# Fitting a nanobody to a strand edge on a monooxygenase

An exposed β-strand poses a double chemical problem: its backbone needs hydrogen-bond partners, while its side chains may need anything from an oily cover to a countercharge. On this target, an antibiotic biosynthesis monooxygenase from Terriglobia, such a strand lay beside helices bearing both hydrophobic and charged groups. The binder was a nanobody, numbered here sequentially rather than by an antibody scheme. Every structure and binding effect was computed, not measured.

Target sequence: MYGLIAKLTAVSGLRDELIKILEEGTRNMPGCRSYIVAKDAAEVNVVWVTEIWDSEASHQASLSLPAVKDAVGQAKPLVAGFERVAVTNPVGGVGFPSSD

Starting nanobody: QVQLVESGGGSVQAGGSLRLSCVASGDISSIGTMGWFRQAPGKEREGVAALILEIDLAYYADSVKGRFTVSLDNAKNTVYLQMNSLKPEDTALYYCAALNPTRISIKLTPTYDYWGQGTQVTVSA

Co-folded model of the target and the binder:
């Protein structure tokens, strides 16, 4: 499995709008097992996204999906910072997603 | 390995424009972010712009925001830096840099994995 952990910084005051775009644009992504969007507990403009994919290839393919491309386009003006904090190989845990 | 080659530097009067090019070759799949950096004489190297290739997301230093634009030509494996409304303080050696996809960031810190040789930009008053 292929895991991604990203930190996004929204333009001041636009975090909730950014979250909405991220949630709506990622509903149907083949090979995505988990896509969790979270608010940072301390920094009001920071959003965390934690992803689990069947493979790196399934994640790469998702970037060509029309809904994802639309979401990325809508999100760009709302993003003041982006960092991929880690790439991981998820192995298990409580709440670990099963395959479809 | 990735090779980065800058071009398009030169001399221009204040208010003018230049377009820098960075051609990438070698293992192109090893590139996730392209960055532009600059170093003026007697100063530390500073970040100018960054572009996350897979989502075409750009970030700019405050000193160049609104004047500089970064873009990608996938067919030529080339990233451009369009520099408009140039000022004498933009005079520097400009470097192209790249990050591996596992370290994608729009942070303008000088920790990039691959670096070009640089191209000189001189802006006269």
């Amino acid at each position: 499995m292929y895991g991604l952990i990203a930190k996004l910084t929204a333009v001041s005051g636009l975090r909730d709008e950014l979250i909405k775009i991220l949630e709506e644009g990622t509903r149907n992504m083949p090979g995505c097992r988990s896509y969790i969007v979270a608010k940072d507990a301390a920094e009001v403009n920071v959003v965390w996204v934690t992803e689990i994919w069947d493979s790196e290839a399934s994640h790469q393919a998702s970037l060509s999906l029309p809904a994802v491309k639309d979401a990325v386009g809508q999100a760009k003006p709302l993003v003041a910072g982006f960092e991929r904090v880690a790439v991981t190989n998820p192995v298990g845990g409580v709440g670990f997603p099963s395959s479809d | 390995q990735v090779q980065l080659v800058e071009s398009g530097g030169g001399s221009v009067q204040a208010g003018g424009s230049l377009r820098l090019s960075c051609v990438a070759s070698g293992d192109i799949s090893s590139i996730g972010t392209m960055g532009w950096f600059r170093q003026a004489p007697g100063k530390e190297r500073e970040g100018v712009a960054a572009l996350i290739l897979e989502i075409d997301l750009a970030y700019y230093a405050d000193s160049v925001k609104g004047r500089f634009t970064v873009s990608l030509d996938n067919a030529k494996n080339t990233v451009y830096l369009q520099m408009n409304s140039l000022k004498p303080e933009d005079t520097a050696l400009y470097y192209c840099a790249a990050l591996n996809p596992t370290r994608i960031s729009i942070k303008l810190t000088p920790t990039y994995d691959y670096w070009g040789q640089g191209t000189q930009v001189t802006v006269s008053a």

The nanobody's CDR3 loop paired with the target's strand at Phe82 and Arg84, while CDR2 reached the target's helices at Leu63, Val72 and Lys76. Each mutant was made from the running best, initially the starting design, and compared with it.

## Around the target's Phe82

The first mutant changed leucine 57 to tyrosine, serine 105 to arginine and lysine 107 to asparagine. Leu57 had rested on the target's Lys76 and Phe82, Ser105 had grazed Phe82 and Glu83, and Lys107 had formed a salt bridge with Glu83. The predicted takeaway was that binding deteriorated. No reliable pose emerged, leaving the cause uncertain, though asparagine could not have supplied the lysine's charge.

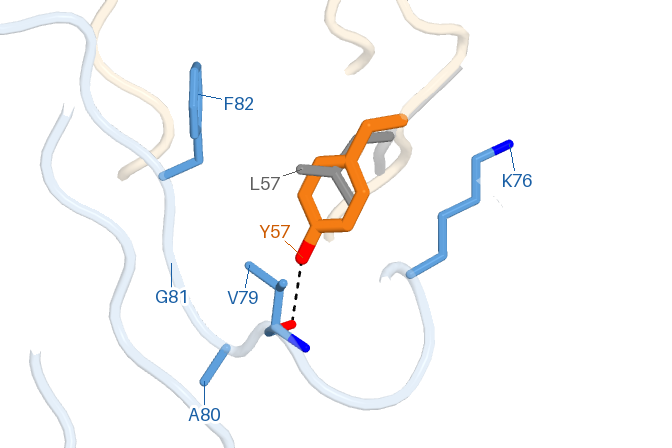
Leucine 57 to tyrosine near the target's Lys76 and Phe82, with the old side chain gray, the new one orange and target residues blue. The close-ups each come from a single predicted structure, whose polar contacts are dashed; some don't hold up in repeat predictions, and the text doesn't count them.

Next came isoleucine 52 to leucine and serine 105 to glycine. Ile52 had packed against the target's Phe82, which Ser105 only brushed. With these replacements, the binder was predicted to grip more loosely than the running best. Its placement was uncertain, but glycine may have made the pairing strand too flexible.

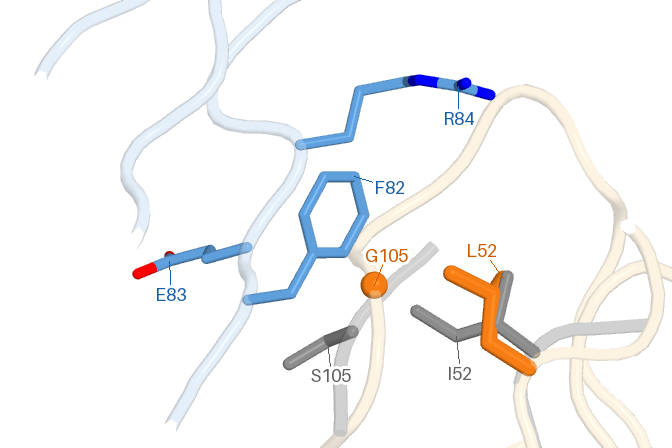
Serine 105 to glycine and isoleucine 52 to leucine beside the target's Phe82, Glu83 and Arg84.

Another mutant combined isoleucine 52 to methionine, threonine 102 to glycine and isoleucine 104 to threonine. The old side chains had covered the target's Phe82, Val87, and Phe82 plus Arg84, respectively. These replacements were expected to leave affinity about intact, and the running best stayed.

Met52 still covered Phe82. Thr104 kept only the backbone hydrogen bond to Arg84, Gly102 made little contact, and the binder's Asp56 lost its salt bridge to the target's Lys76. Perhaps the binder's Ser105 compensated, since it now bonded to Phe82's backbone and lay against Glu83.

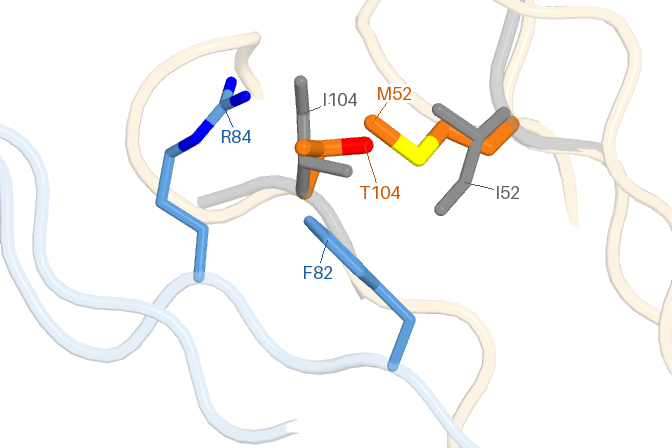
Isoleucine 104 to threonine and isoleucine 52 to methionine near the target's Phe82 and Arg84.

## The helices and the neighboring strand

Glutamate 54 to lysine was tried with aspartate 56 to asparagine and serine 105 to threonine. Glu54 had touched the target's Leu63 and paired with Arg84, while Asp56 had held Lys76 through a salt bridge and a backbone hydrogen bond. The computed takeaway was that binding deteriorated sharply. No dependable pose was found, but removing two negative charges and adding a positive one plausibly suited this basic patch poorly.

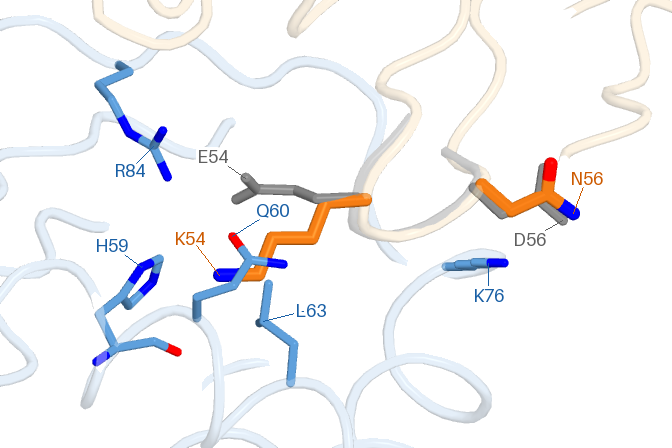
Glutamate 54 to lysine and aspartate 56 to asparagine, overlaid on the earlier pose near the target's Leu63, Lys76 and Arg84.

The following mutant carried isoleucine 52 to valine, isoleucine 55 to serine and isoleucine 106 to valine. Ile52 had met the target's Phe82, Ile55 had covered Val72 and made a backbone hydrogen bond with Lys76, and Ile106 had lain on Gly81 and Phe82, pairing with the latter's backbone. Once these were replaced, the modelled grip was far looser. The pose was unresolved, though shrinking all three side chains probably left hydrophobic surface uncovered.

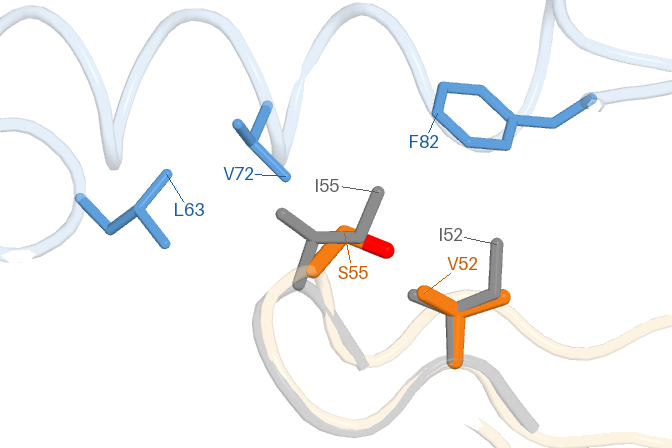
Isoleucine 55 to serine and isoleucine 52 to valine, overlaid on the earlier pose near the target's Leu63, Val72 and Phe82.

Serine 105 to leucine and isoleucine 106 to leucine altered the residues facing the target's Gly81 to Glu83. The pair was expected to lower affinity. The complex could not be modelled with confidence; one possibility is that leucine, lacking isoleucine's β-branch, favored the strand shape less.

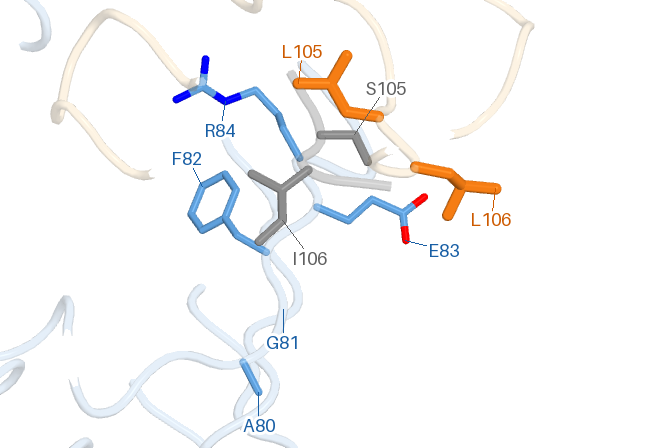
Isoleucine 106 to leucine and serine 105 to leucine, overlaid on the earlier pose along the target's Ala80 to Arg84.

Isoleucine 55 to methionine, serine 105 to methionine and isoleucine 106 to tryptophan changed the cover on the target's Val72 and along Gly81 to Glu83. The predicted takeaway was weaker binding. Again there was no trustworthy pose, so crowding by the large tryptophan remained only a guess.

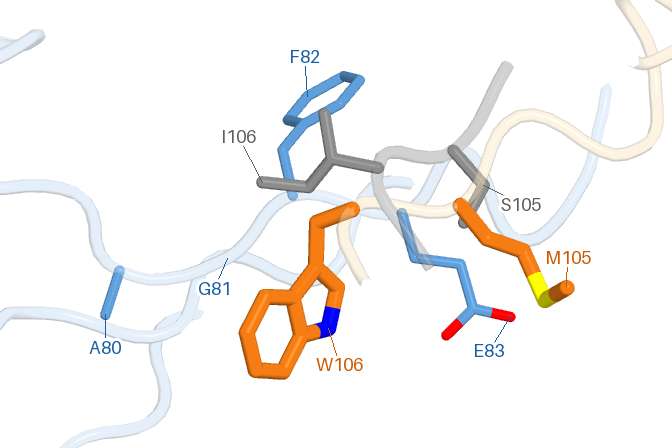
Isoleucine 106 to tryptophan and serine 105 to methionine along the target's Ala80 to Glu83.

Within CDR2, isoleucine 52 to leucine was combined with aspartate 56 to glycine and leucine 57 to tyrosine. Together the original residues had held the target's Lys76 and Phe82. With these changes, the binder was predicted to grip far more loosely. Its position was doubtful, but glycine removed a countercharge, and both other replacements had already appeared in mutants predicted to be weaker.

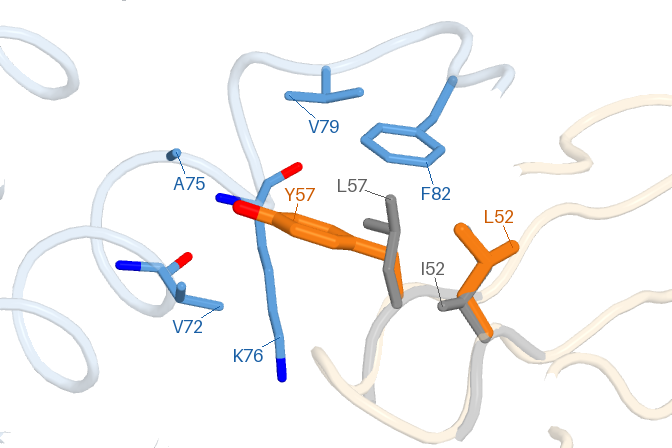
Leucine 57 to tyrosine and isoleucine 52 to leucine, overlaid on the earlier pose near the target's Val72, Lys76 and Phe82.

## Along the strand edge

Threonine 102 to glutamate was paired with isoleucine 106 to threonine. Thr102 had rested on the target's Val87, and Ile106 on Gly81 and Phe82. These replacements were expected to raise affinity greatly, and the mutant became the running best.

Glu102 still touched Val87. Thr106 gave up Gly81 but kept the packing and backbone pairing with Phe82, and its side chain added a hydrogen bond to that residue's backbone. Threonine is β-branched like isoleucine, yet its hydroxyl can satisfy an exposed strand edge. That was a likely source of the gain, although neither replacement was tested alone.

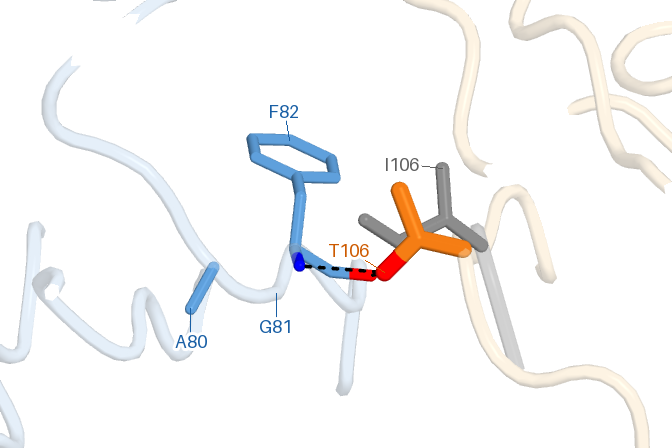
Isoleucine 106 to threonine beside the target's Ala80, Gly81 and Phe82.

Proline 101 to alanine, isoleucine 104 to leucine and threonine 106 to isoleucine followed. Pro101 and Ile104 had made backbone hydrogen bonds with the target's Arg84, Ile104 had also covered Phe82 and Arg84, and Thr106 had bonded to Phe82. The computed takeaway was that binding deteriorated greatly. Ala101 and Leu104 preserved their predecessors' contacts, while Ile106 regained Gly81 but lacked the hydroxyl bond, making that loss the leading suspect.

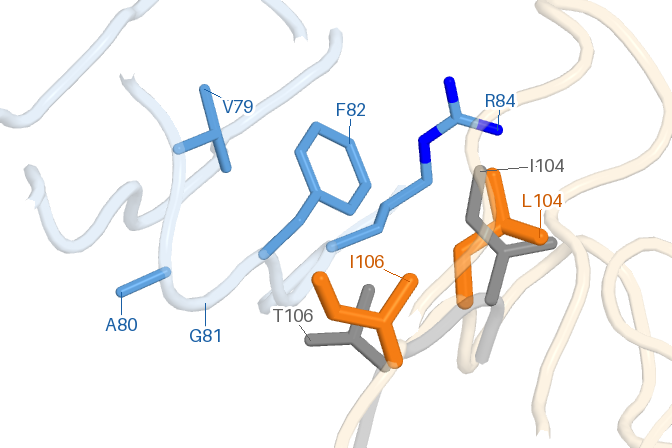
Isoleucine 104 to leucine and threonine 106 to isoleucine near the target's Gly81, Phe82 and Arg84.

## From the target's Lys76 to Val87

Isoleucine 52 to leucine returned alongside leucine 57 to phenylalanine. In the running best, Ile52 touched the target's Phe82 and Leu57 its Lys76. Once both were replaced, the predicted grip loosened. Leu52 kept Phe82 and Phe57 additionally reached Val79, but the binder lost Asp56's salt bridge to Lys76 and Lys107's packing on Glu83. The altered shapes may have disturbed their neighbors.

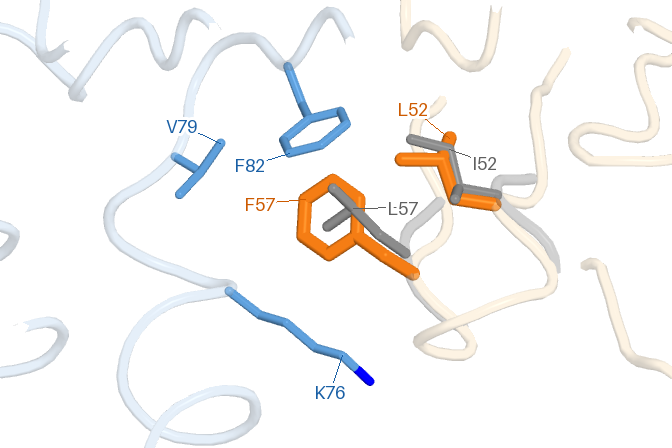
Leucine 57 to phenylalanine and isoleucine 52 to leucine near the target's Lys76, Val79 and Phe82.

Aspartate 56 to glutamate came with tyrosine 59 to arginine. Asp56 had been bonded to the target's Lys76, while Tyr59 by now only skimmed Ala80. The pair was expected to raise affinity, and became the running best.

The binder's Glu56 kept the backbone hydrogen bond but not the salt bridge, and Arg59 remained marginal. Its Leu57 regained the target's Phe82 as Thr106 stopped packing there. These contacts did not clearly explain the gain.

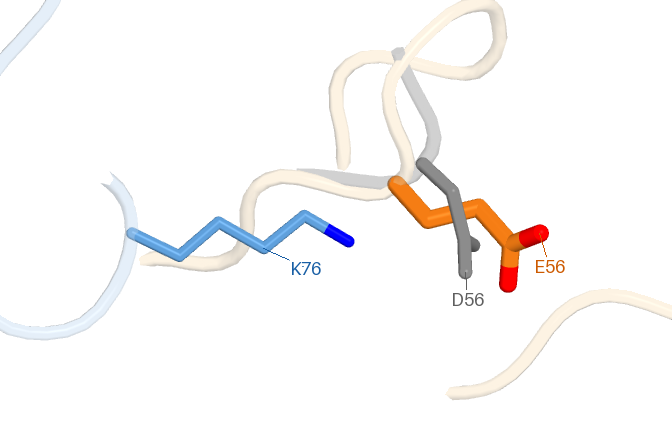
Aspartate 56 to glutamate beside the target's Lys76.

The next mutant carried proline 101 to lysine, glutamate 102 to leucine and isoleucine 104 to phenylalanine. Pro101 had bonded to the target's Arg84, Glu102 had touched Val87, and Ile104 had covered Phe82 and Arg84. The predicted takeaway was that binding improved, so all three were carried forward.

Lys101 traded the backbone bond for a salt bridge to the target's own Glu56. Leu102 offered Val87 a hydrophobic partner, and Phe104 retained the earlier contacts with a broader, aromatic face. The binder's Arg103 gained a hydrogen bond to the backbone of the target's Val85, while Lys107 lost its salt bridge. Any of the three replacements could have helped.

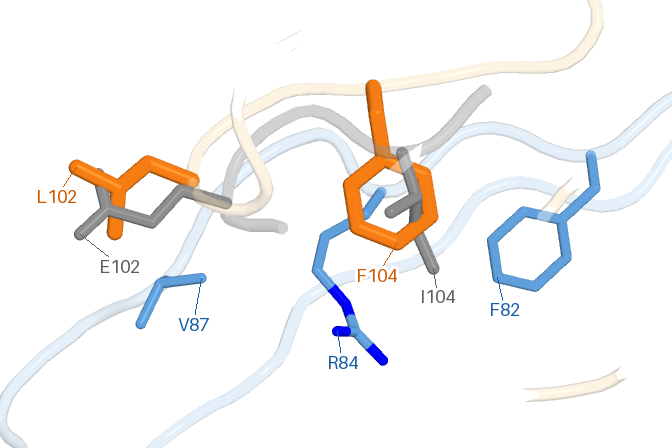
Isoleucine 104 to phenylalanine and glutamate 102 to leucine near the target's Phe82, Arg84 and Val87.

Glutamate 56 to aspartate and arginine 103 to aspartate changed the binder residues bonded to the target's Lys76 and Val85. With both in place, the modelled grip was far looser.

Asp56 hardly reached Lys76, and Asp103 found no lasting partner. The binder's Glu54 turned from Arg84 to the target's Gln60, Lys101 lost its salt bridge, and Leu102 left Val87. Such widespread losses suggested that the loops had shifted, perhaps because aspartate could not replace arginine as a hydrogen-bond donor.

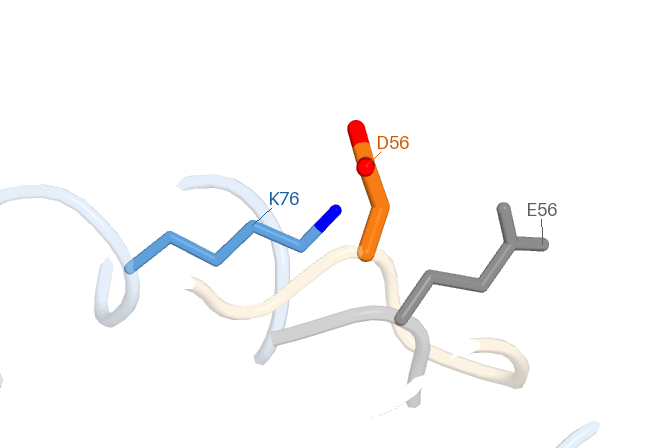
The binder's glutamate 56 to aspartate beside the target's Lys76.

## The hydrophobic patch and Arg84

Isoleucine 55 to leucine accompanied arginine 103 to methionine. Ile55 had contacted the target's Val72 and Lys76, and Arg103 the backbone of Val85. These replacements were expected to lower affinity greatly. Leu55 kept its contacts and added Phe82, whereas Met103 merely leaned on Val85. Losing the hydrogen bond would fit both mutants at position 103, although neither isolated it.

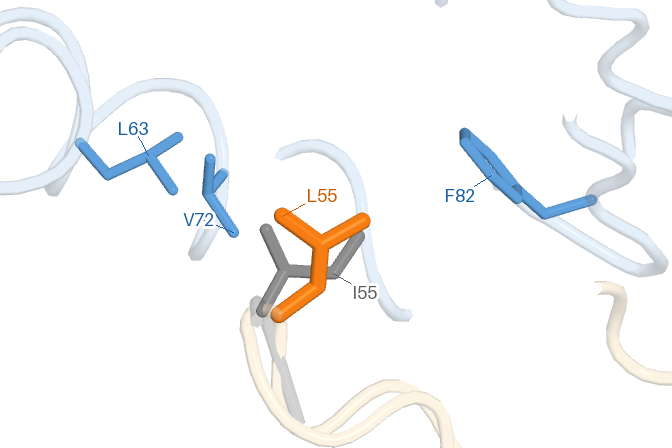
Isoleucine 55 to leucine near the target's Leu63, Val72 and Phe82.

Phenylalanine 104 to isoleucine and threonine 106 to isoleucine restored two starting residues. Phe104 had covered the target's Phe82 and Arg84, and Thr106 had bonded to Phe82's backbone. The computed takeaway was that binding deteriorated sharply.

Backbone pairing survived, and the binder's Lys101 and Ser105 gained hydrogen bonds to the strand. However, the bonds from Thr106's hydroxyl and Arg103 disappeared. This again suggested a role for the hydroxyl, though the missing ring may also have mattered.

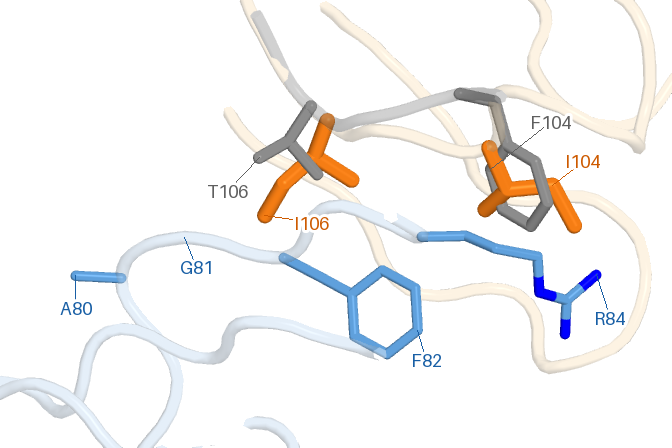
Phenylalanine 104 to isoleucine and threonine 106 to isoleucine near the target's Gly81, Phe82 and Arg84.

Glutamate 54 to aspartate was combined with leucine 102 to arginine. Glu54 had touched the target's Leu63 and paired with Arg84, while Leu102 had covered Val87. Once these were made, the binder was predicted to grip more loosely. Asp54 kept Leu63 but lost the salt bridge, probably for lack of reach. Arg102 only skimmed the strand, and the binder's Arg103 lost its bond to Val85.

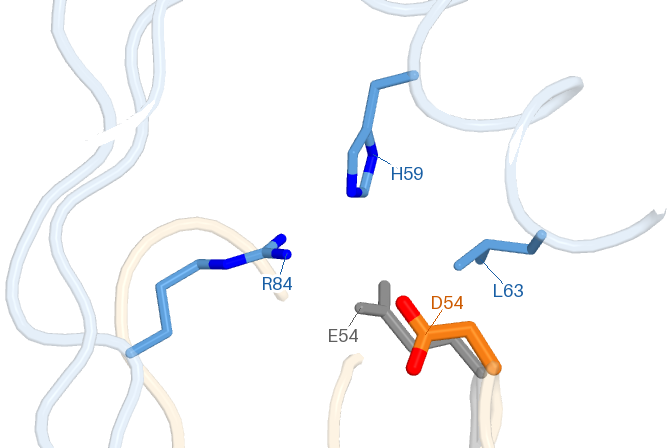
Glutamate 54 to aspartate near the target's His59, Leu63 and Arg84.

## The whole interface

The best design overall carried Glu56, Arg59, Lys101, Leu102, Phe104 and Thr106. It had a confidently modelled interface and was predicted to bind far better than the starting nanobody.

Final sequence: QVQLVESGGGSVQAGGSLRLSCVASGDISSIGTMGWFRQAPGKEREGVAALILEIELARYADSVKGRFTVSLDNAKNTVYLQMNSLKPEDTALYYCAALNKLRFSTKLTPTYDYWGQGTQVTVSA

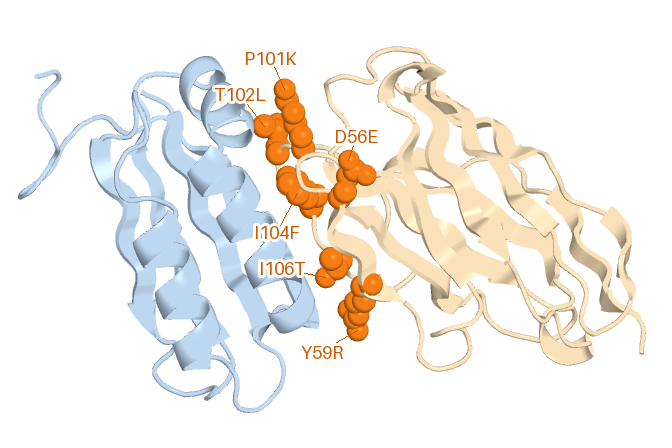
The final complex, with the target pale blue, the binder pale orange and side chains that differ from the start as orange spheres.

Because replacements always came in groups, each preference was an inference. In CDR3, the predictions favored backbone pairing from binder positions 104 and 106 to the target's Arg84 and Phe82, with an aromatic ring at 104 and threonine's hydroxyl at 106. They also favored a small serine at 105, arginine at 103 bonding to the target's Val85, leucine at 102 over its Val87, and lysine at 101 opposite its Glu56.

In CDR2, they favored Ile52, Ile55 and Leu57 over the target's Phe82, Val72 and Lys76, with glutamate at 54 to reach Arg84 and at 56 beside Lys76. They disfavored removing those acids, shrinking that hydrophobic cover, placing aromatic rings at 57, giving up Arg103, or putting a purely hydrophobic side chain at 106.